# Reshaping a nanobody against a phage tail assembly protein

The target was a phage tail assembly protein from Eubacterium: MSKIIDITNKLAFEDNPRLKIKDTELEIDATAENMLKVMGLVSDRPTAKDVEELCKIIFTDDSKEKLSKMKLSFSDYQKVVMAAVELASGNDDADKNSGE

The starting nanobody, numbered sequentially along its chain: QVQLVETGGGLVQPGGSLRLSCTASGFPFGHYAMRWVRQAPGKGLEWLSGITAYLDRTTYADSVKGRFTISRDNAKNTLYLQMNSLQPDDTAVYFCAAKSIFQSMRPSGLRSFQYWGQGTQVTVSS

Co-folded model of the target and the binder:
Amino acid sequence: MSKIIDITNKLAFEDNPRLKIKDTELEIDATAENMLKVMGLVSDRPTAKDVEELCKIIFTDDSKEKLSKMKLSFSDYQKVVMAAVELASGNDDADKNSGE
Amino acid sequence: QVQLVETGGGLVQPGGSLRLSCTASGFPFGHYAMRWVRQAPGKGLEWLSGITAYLDRTTYADSVKGRFTISRDNAKNTLYLQMNSLQPDDTAVYFCAAKSIFQSMRPSGLRSFQYWGQGTQVTVSS
């Protein structure tokens, strides 16, 4: 006996998050598939290679193009990528949950 | 070896101000979310404020909102708490704590370590 259970009303269907840098918005491709890949790369001490791989996963193709055109320093590039990971993972709200 | 060291506590009169510092070593401070917590005599831990690792988003408990300001300087591996308009019920030991977002995200289920300082005493008294 097969069951069909409609869970549509239990899902949020949220839009992708965005980071703003001056006049540029970067869209984060925060699908479950991408976040699972991100989880496979994370460490307490991310290397430059880890940051590059995270960038390939976390941003939409259009946003990767925008980021490349900004010609950021390595330090700024790393900050942008890591900020995107933090936002996509929901850890931008970790302070709220741990303090309440 | 990991270390968080709080400084800047002391005795202050009501209405006064103090700035606490929390200096980190032995871990990559810039990759950690940070928070301030206090423990008043005979009471449990009270969360006060947090700051995220990369976005520098801040949050505050209602009891301190508008009076306390959290900030960080990753170049100095230091977390700050500016405390203004202090009152006697702010008397407590103040702790900083650190949490890695990467450990909480690992598929293996390993938990983020939280590192804690030893605390600094703040006393608000006439």
């Amino acid at each position: 006996m097969s069951k069909i259970i409609d869970i549509t009303n239990k899902l949020a269907f949220e839009d992708n998050p965005r980071l703003k840098i001056k006049d540029t918005e970067l869209e984060i491709d925060a699908t479950a598939e991408n976040m699972l890949k991100v989880m496979g790369l994370v460490s307490d001490r991310p290397t430059a290679k880890d940051v590059e791989e995270l960038c390939k996963i976390i941003f939409t193709d259009d946003s990767k193009e925008k980021l490349s055109k900004m010609k950021l320093s390595f330090s700024d590039y790393q900050k942008v990528v890591m900020a995107a990971v933090e936002l996509a993972s929901g850890n931008d709200d970790a302070d709220k949950n741990s303090g309440e | 070896q990991v270390q968080l060291v709080e400084t800047g506590g002391g005795l202050v009169q009501p209405g006064g101000s103090l700035r606490l510092s929390c200096t980190a070593s032995g871990f990559p401070f810039g990759h950690y979310a940070m928070r301030w917590v206090r423990q008043a005599p005979g009471k449990g831990l009270e969360w006060l404020s947090g700051i995220t690792a990369y976005l520098d988003r801040t949050t505050y408990a209602d009891s301190v909102k508008g009076r306390f300001t959290i900030s960080r300087d990753n170049a100095k591996n230091t977390l700050y708490l500016q405390m203004n308009s202090l009152q006697p019920d702010d008397t407590a030991v103040y702790f900083c704590a650190a949490k890695s977002i990467f450990q909480s995200m690992r598929p293996s289920g390993l938990r983020s370590f939280q590192y804690w300082g030893q605390g600094t005493q703040v006393t608000v008294s006439s």

All structures and binding outcomes described here were computed, not measured.

## CDR1 and CDR2

The first candidate carried Pro28Gln/Tyr32Ser/Arg35Gly/Tyr54Phe, and its predicted binding was weaker than the starting design's. The binder's Pro28 had rested on target Arg45, and its Tyr54 on target Met82, Ala83 and Glu86. The variant could not be placed reliably, so the cause remained unclear.

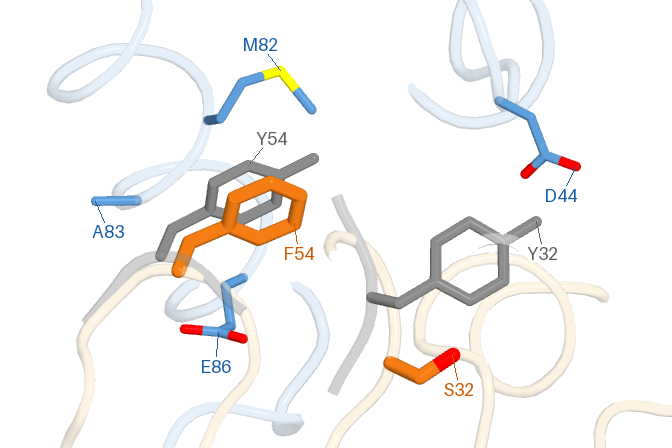
Tyr54Phe and Tyr32Ser, with old side chains in gray, new ones in orange, and target Asp44, Met82, Ala83 and Glu86 in blue. The close-ups each come from a single predicted structure, whose polar contacts are dashed; the text follows the consensus of the predictions, so the two can differ.

Leu55Trp left predicted binding about the same. Leucine had touched target Ala83, Leu87 and Asp92 and made a backbone hydrogen bond to Glu86, whereas tryptophan lay against Glu86 and Leu87. The larger ring apparently fitted without adding much, and leucine stayed.

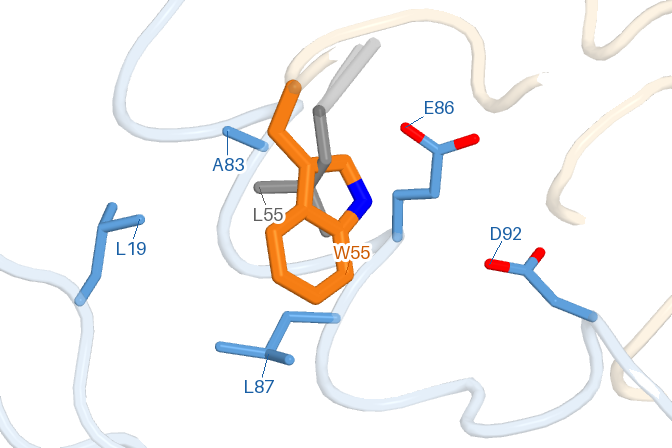
Leu55Trp beside target Ala83, Glu86, Leu87 and Asp92.

With His31Ser/Thr52Ser, predicted binding was stronger. His31 had leaned on target Pro46; in a shifted pose, Ser31 hydrogen-bonded to the backbone of target Asp44. Ser52 only grazed target Glu86 and Asp92, giving up threonine's packing on the latter. The new hydrogen bond may have helped, though neither substitution was tested alone. This became the best design so far.

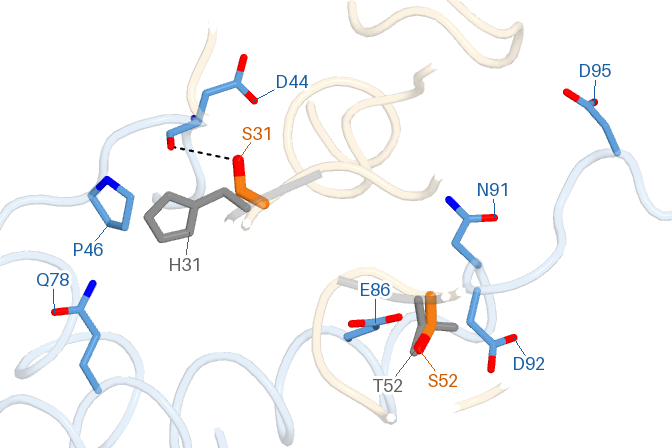
His31Ser and Thr52Ser with target Asp44, Pro46, Glu86 and Asp92.

## CDR2 and CDR3 along the target's helices

Arg35Thr/Leu55Ser/Thr59Ile/Phe102His made predicted binding much weaker. The binder's Leu55 had covered target Ala83, Glu86 and Leu87, and its Phe102 had met target Val42, Ser43 and Met82. Polar replacements plausibly suited these largely nonpolar patches poorly, but no dependable pose emerged to check this.

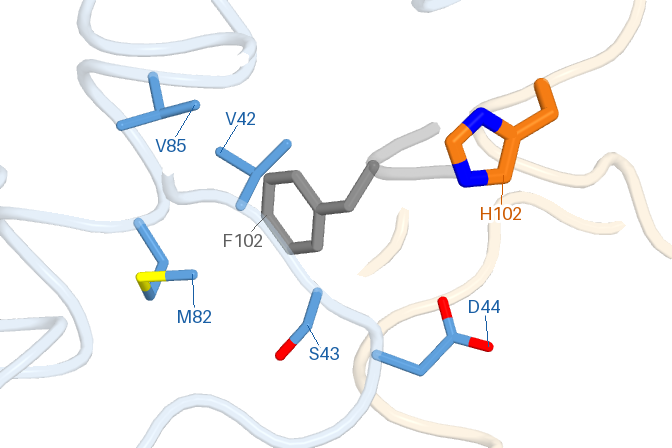
Phe102His, laid onto the earlier design's pose, near target Val42, Ser43 and Met82.

Tyr54Lys/Lys99Ile also gave much weaker predicted binding, with no trustworthy model of the complex. Lys99 had only brushed target Ala94, whereas Tyr54 had lain along target Met82, Ala83 and Glu86. Losing that broad aromatic surface seems the likelier cause.

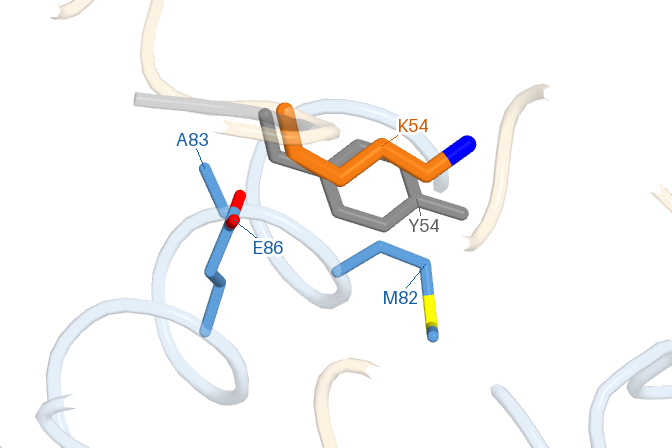
Tyr54Lys beside target Met82, Ala83 and Glu86.

For Pro28Asp/Leu55Asn/Phe102Ile/Phe113Lys, predicted binding was far weaker than for the best design so far. All four original residues had packed against the target, including Pro28 on target Asp44 and Arg45, and Phe113 on target Asp95. Three became polar or charged, which may have undone that packing, although the new pose was too uncertain to tell.

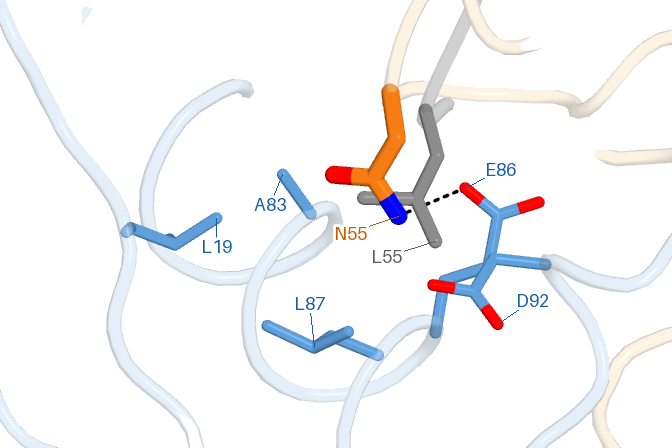
Leu55Asn near target Ala83, Glu86 and Leu87.

Phe102Leu alone strengthened predicted binding and was kept. Phenylalanine had spanned target Val42, Ser43 and Met82, while leucine touched just Val42. The nanobody also shifted: its Ser52 gained a hydrogen bond to target Glu86 and its Ile101 reached target Val85, though other CDR3 contacts disappeared. A smaller side chain that was still hydrophobic may have let the loops settle more favorably.

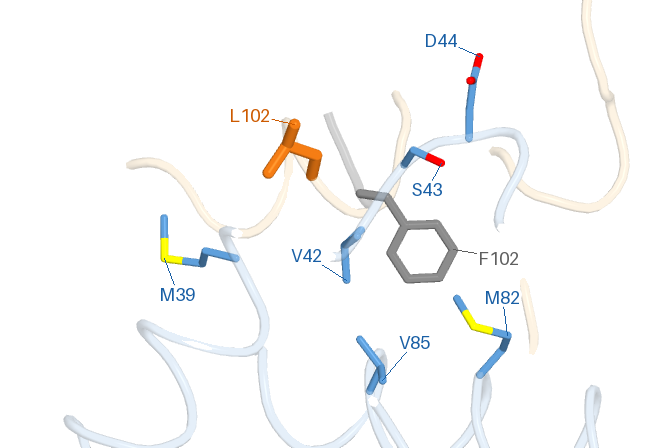
Phe102Leu among target Met39, Val42, Ser43 and Met82.

Next came Ser52Arg/Ile101Leu, with stronger predicted binding again. Arg52 traded serine's hydrogen bond to target Glu86 for packing against it, and its long side chain hydrogen-bonded to the backbone of target Gly90. Leu101 retained isoleucine's contacts with target Val85 and Glu86 and added Val42. Either could have contributed, and both were carried forward.

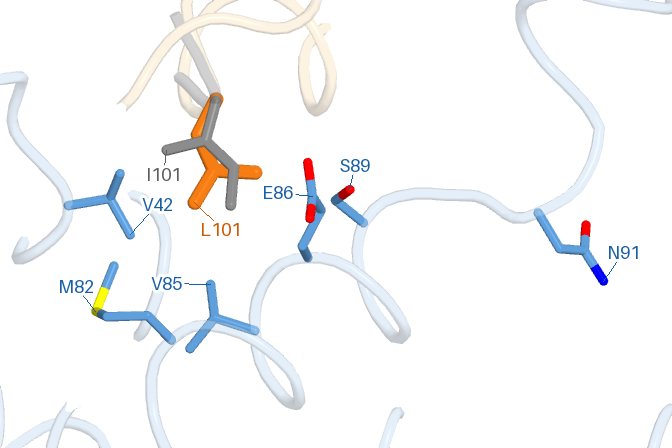
Ile101Leu with target Val42, Val85 and Glu86.

Ala53Asp/Thr59Ser weakened predicted binding. Ala53 had made a backbone hydrogen bond to target Glu86, and aspartate placed a negative charge beside that acid, probably causing repulsion. Ser59 also lost threonine's contact with target Asp95. The pose moved, and a new salt bridge from binder Arg57 to target Glu86 evidently did not compensate.

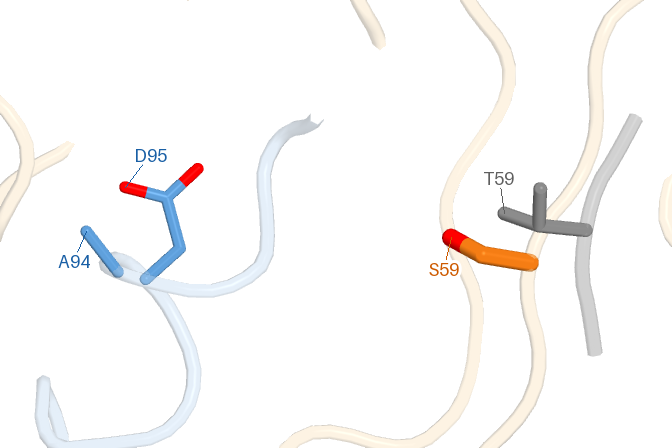
Thr59Ser near target Ala94 and Asp95.

## The target's charged tail and neighboring surface

Arg57Leu/Lys99Glu/Leu101Ile/Pro107Leu produced stronger predicted binding and became the best design so far. Where Lys99 had lacked a stable partner, Glu99 formed a salt bridge with target Lys96. Ile101 touched the same residues as leucine had, and positions 57 and 107 made no lasting contact before or after. As the pose shifted, framework Trp47 gained a backbone hydrogen bond to target Asn97. The charge reversal is an appealing explanation, but it was never isolated.

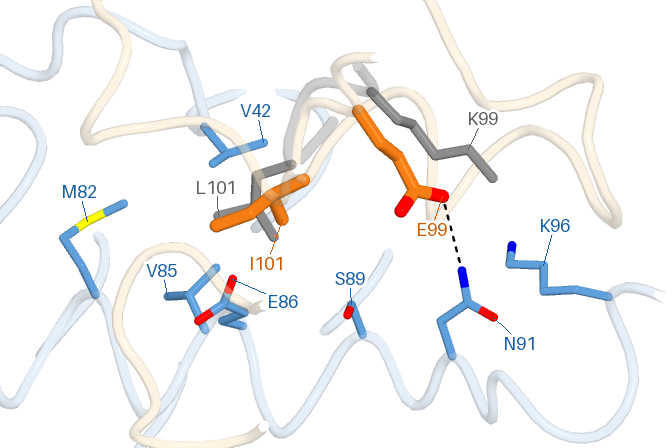
Leu101Ile and Lys99Glu with target Val42, Val85, Glu86 and Lys96.

With Pro28Gly/Gly50Ala/Tyr54Phe/Phe113Val, predicted binding became much weaker. Phe54 preserved tyrosine's contacts, and Ala50 gained one with target Asp93. However, Gly28 exchanged proline's packing on target Asp44 and Arg45 for a backbone hydrogen bond, and binder positions 47, 109 and 113 all lost contacts with target Lys96. Those losses may have outweighed the gains.

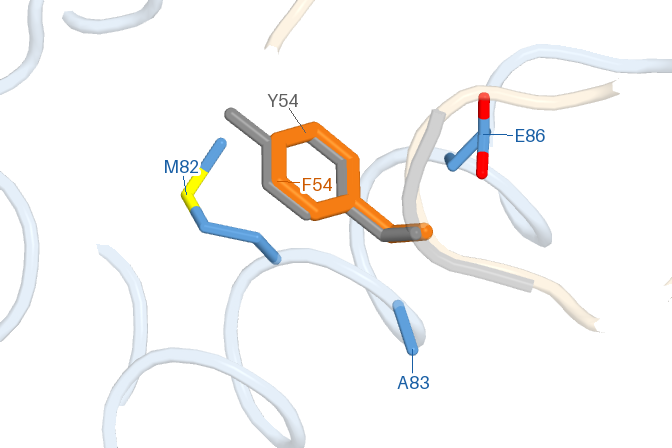
Tyr54Phe against target Met82, Ala83 and Glu86.

The single substitution Ser104Leu made predicted binding far weaker. Both side chains merely skimmed target Ser89, so local contacts did not explain the result. The effect may have been indirect, since the pose changed and binder Trp47 and Gly109 lost their backbone hydrogen bonds to target Asn97 and Lys96.

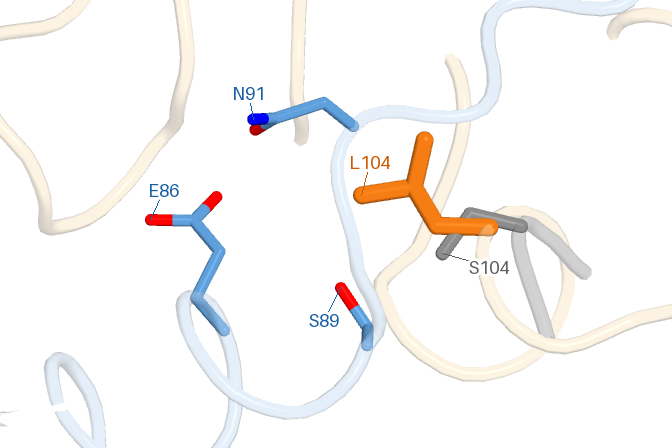
Ser104Leu near target Glu86, Ser89 and Asn91.

Predicted binding for Ile101Tyr/Leu102Met was also much weaker. Tyr101 kept target Val42 and Val85 but lost Glu86, while Met102 scarcely reached Val42, where leucine had packed on both that residue and target Met39. This patch seemed to suit the compact, branched pair better than a ring and a flexible chain.

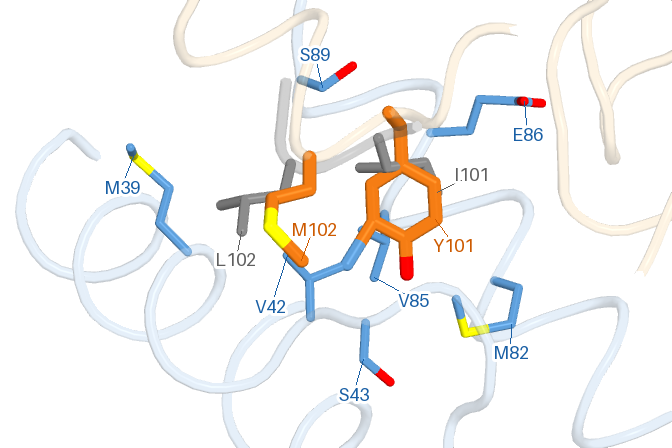
Ile101Tyr and Leu102Met among target Met39, Val42, Val85 and Glu86.

Ser31Arg/Arg35Trp/Leu55Tyr/Gly109Asn led to much weaker predicted binding. Tyr55 added a hydrogen bond to target Asp92, but Trp35 gave up arginine's salt bridge to target Asp93. Target Lys96 lost both its hydrogen bond with the binder's Gly109 backbone and its salt bridge with binder Glu99. New contacts at Asp92 were apparently a poor exchange for that network.

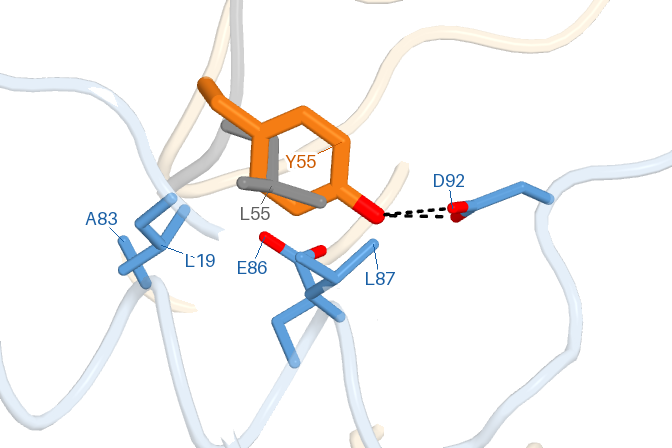
Leu55Tyr beside target Ala83, Glu86, Leu87 and Asp92.

Gly50Arg sharply weakened predicted binding. Glycine had made no consistent contact, whereas arginine formed salt bridges with target Asp92 and Asp95. Yet the nanobody moved, and its Arg35 and Trp47 lost their hold on target Asp93. Even well-matched charges may cost more than they offer when they displace an existing arrangement.

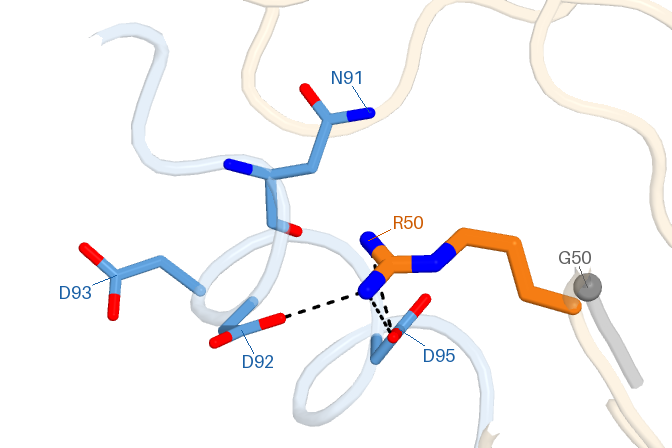
Gly50Arg with target Asn91, Asp92, Asp93 and Asp95.

## CDR1 and the loop around target Asp44

Pro28Asp/Arg106Leu gave weaker predicted binding. Proline's packing on target Asp44 and Arg45 dwindled to glancing contact, and Leu106 lost arginine's faint touch on target Met39. Aspartate lacks proline's nonpolar ring and may also have been repelled by target Asp44.

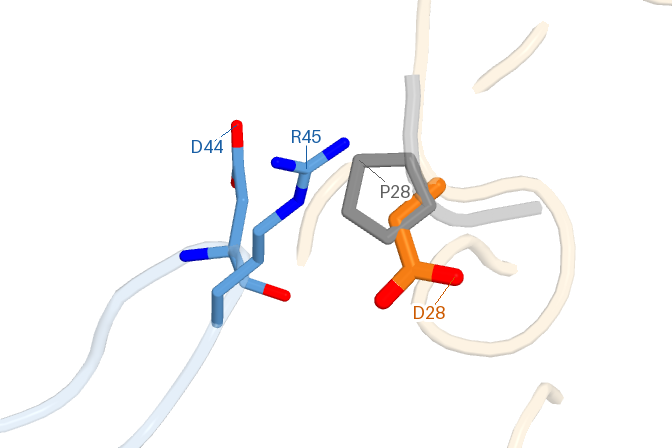
Pro28Asp beside target Asp44 and Arg45.

For Gly26Tyr/Gly50His, predicted binding was weaker too. Tyr26 lost glycine's marginal contact with target Arg45. His50 hydrogen-bonded to target Asp93, but binder Trp47, Thr59 and Phe113 each lost an interaction with the target's tail. As with arginine, bulk at position 50 may have disturbed its neighbors.

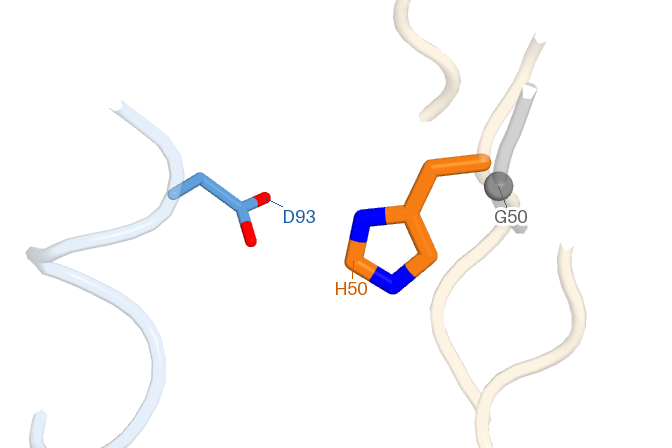
Gly50His next to target Asp93.

Ser31Glu/Ile101Val left predicted binding much weaker. Glu31 lost serine's hydrogen bond to the backbone of target Asp44, and binder Pro28 and Tyr32 also let go of that residue, consistent with repulsion between acids. The shorter Val101 retained target Glu86 but no longer reached Val42 or Val85. Either loss could have mattered.

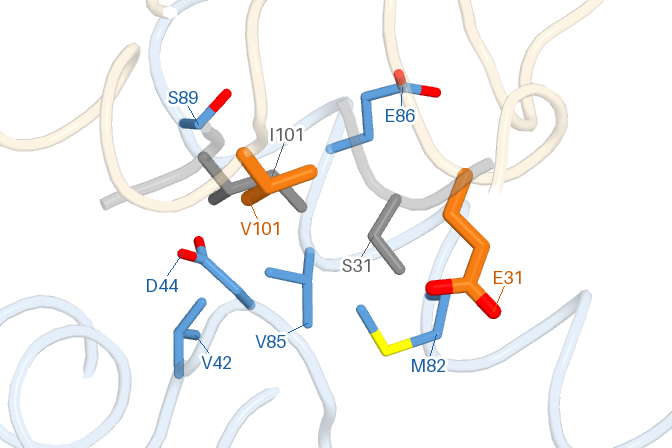
Ile101Val and Ser31Glu with target Val42, Asp44, Val85 and Glu86.

## The whole interface

The best design overall came from the Arg57Leu/Lys99Glu/Leu101Ile/Pro107Leu candidate. It differed from the start by His31Ser/Thr52Arg/Arg57Leu/Lys99Glu/Phe102Leu/Pro107Leu, with position 101 back at isoleucine. Its predicted binding was far stronger than the starting design's, and its interface was modelled with confidence.

Its sequence: QVQLVETGGGLVQPGGSLRLSCTASGFPFGSYAMRWVRQAPGKGLEWLSGIRAYLDLTTYADSVKGRFTISRDNAKNTLYLQMNSLQPDDTAVYFCAAESILQSMRLSGLRSFQYWGQGTQVTVSS

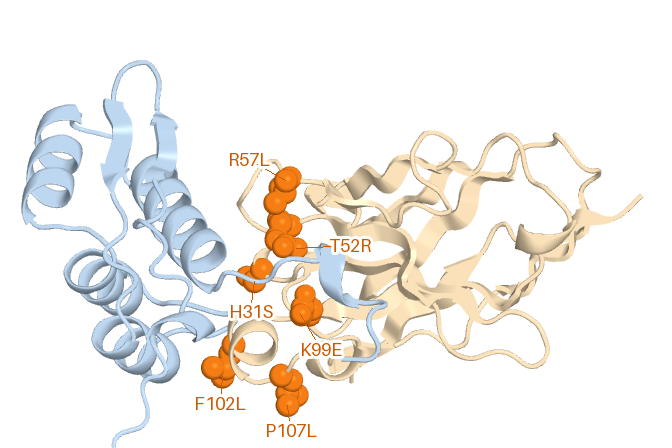
The final complex, with the target in pale blue, the binder in pale orange and side chains that differ from the start as orange spheres.

On the target's helices, the predictions favored well-fitted hydrophobic side chains. Binder Tyr54 and Leu55 covered target Met82, Ala83, Glu86 and Leu87. Branched Ile101 and Leu102 met target Val42, while binder Met105 lay against target Met35, Val38 and Met39.

At target Asp44, they favored binder Pro28 and Tyr32 alongside a small hydrogen-bonding residue, Ser31. Along the tail, they favored complementary charges, with binder Arg35 and Arg52 on target Asp93 and binder Glu99 on target Lys96, supported by the binder's Trp47, Thr59, Gly109 and Phe113.

The predictions argued against arginine at binder position 50 and leucine at 104. Less directly, because these came in combinations, they disfavored acids at 28, 31 and 53, polar replacements at 54, 55 and 102, and removal of the ring at 113.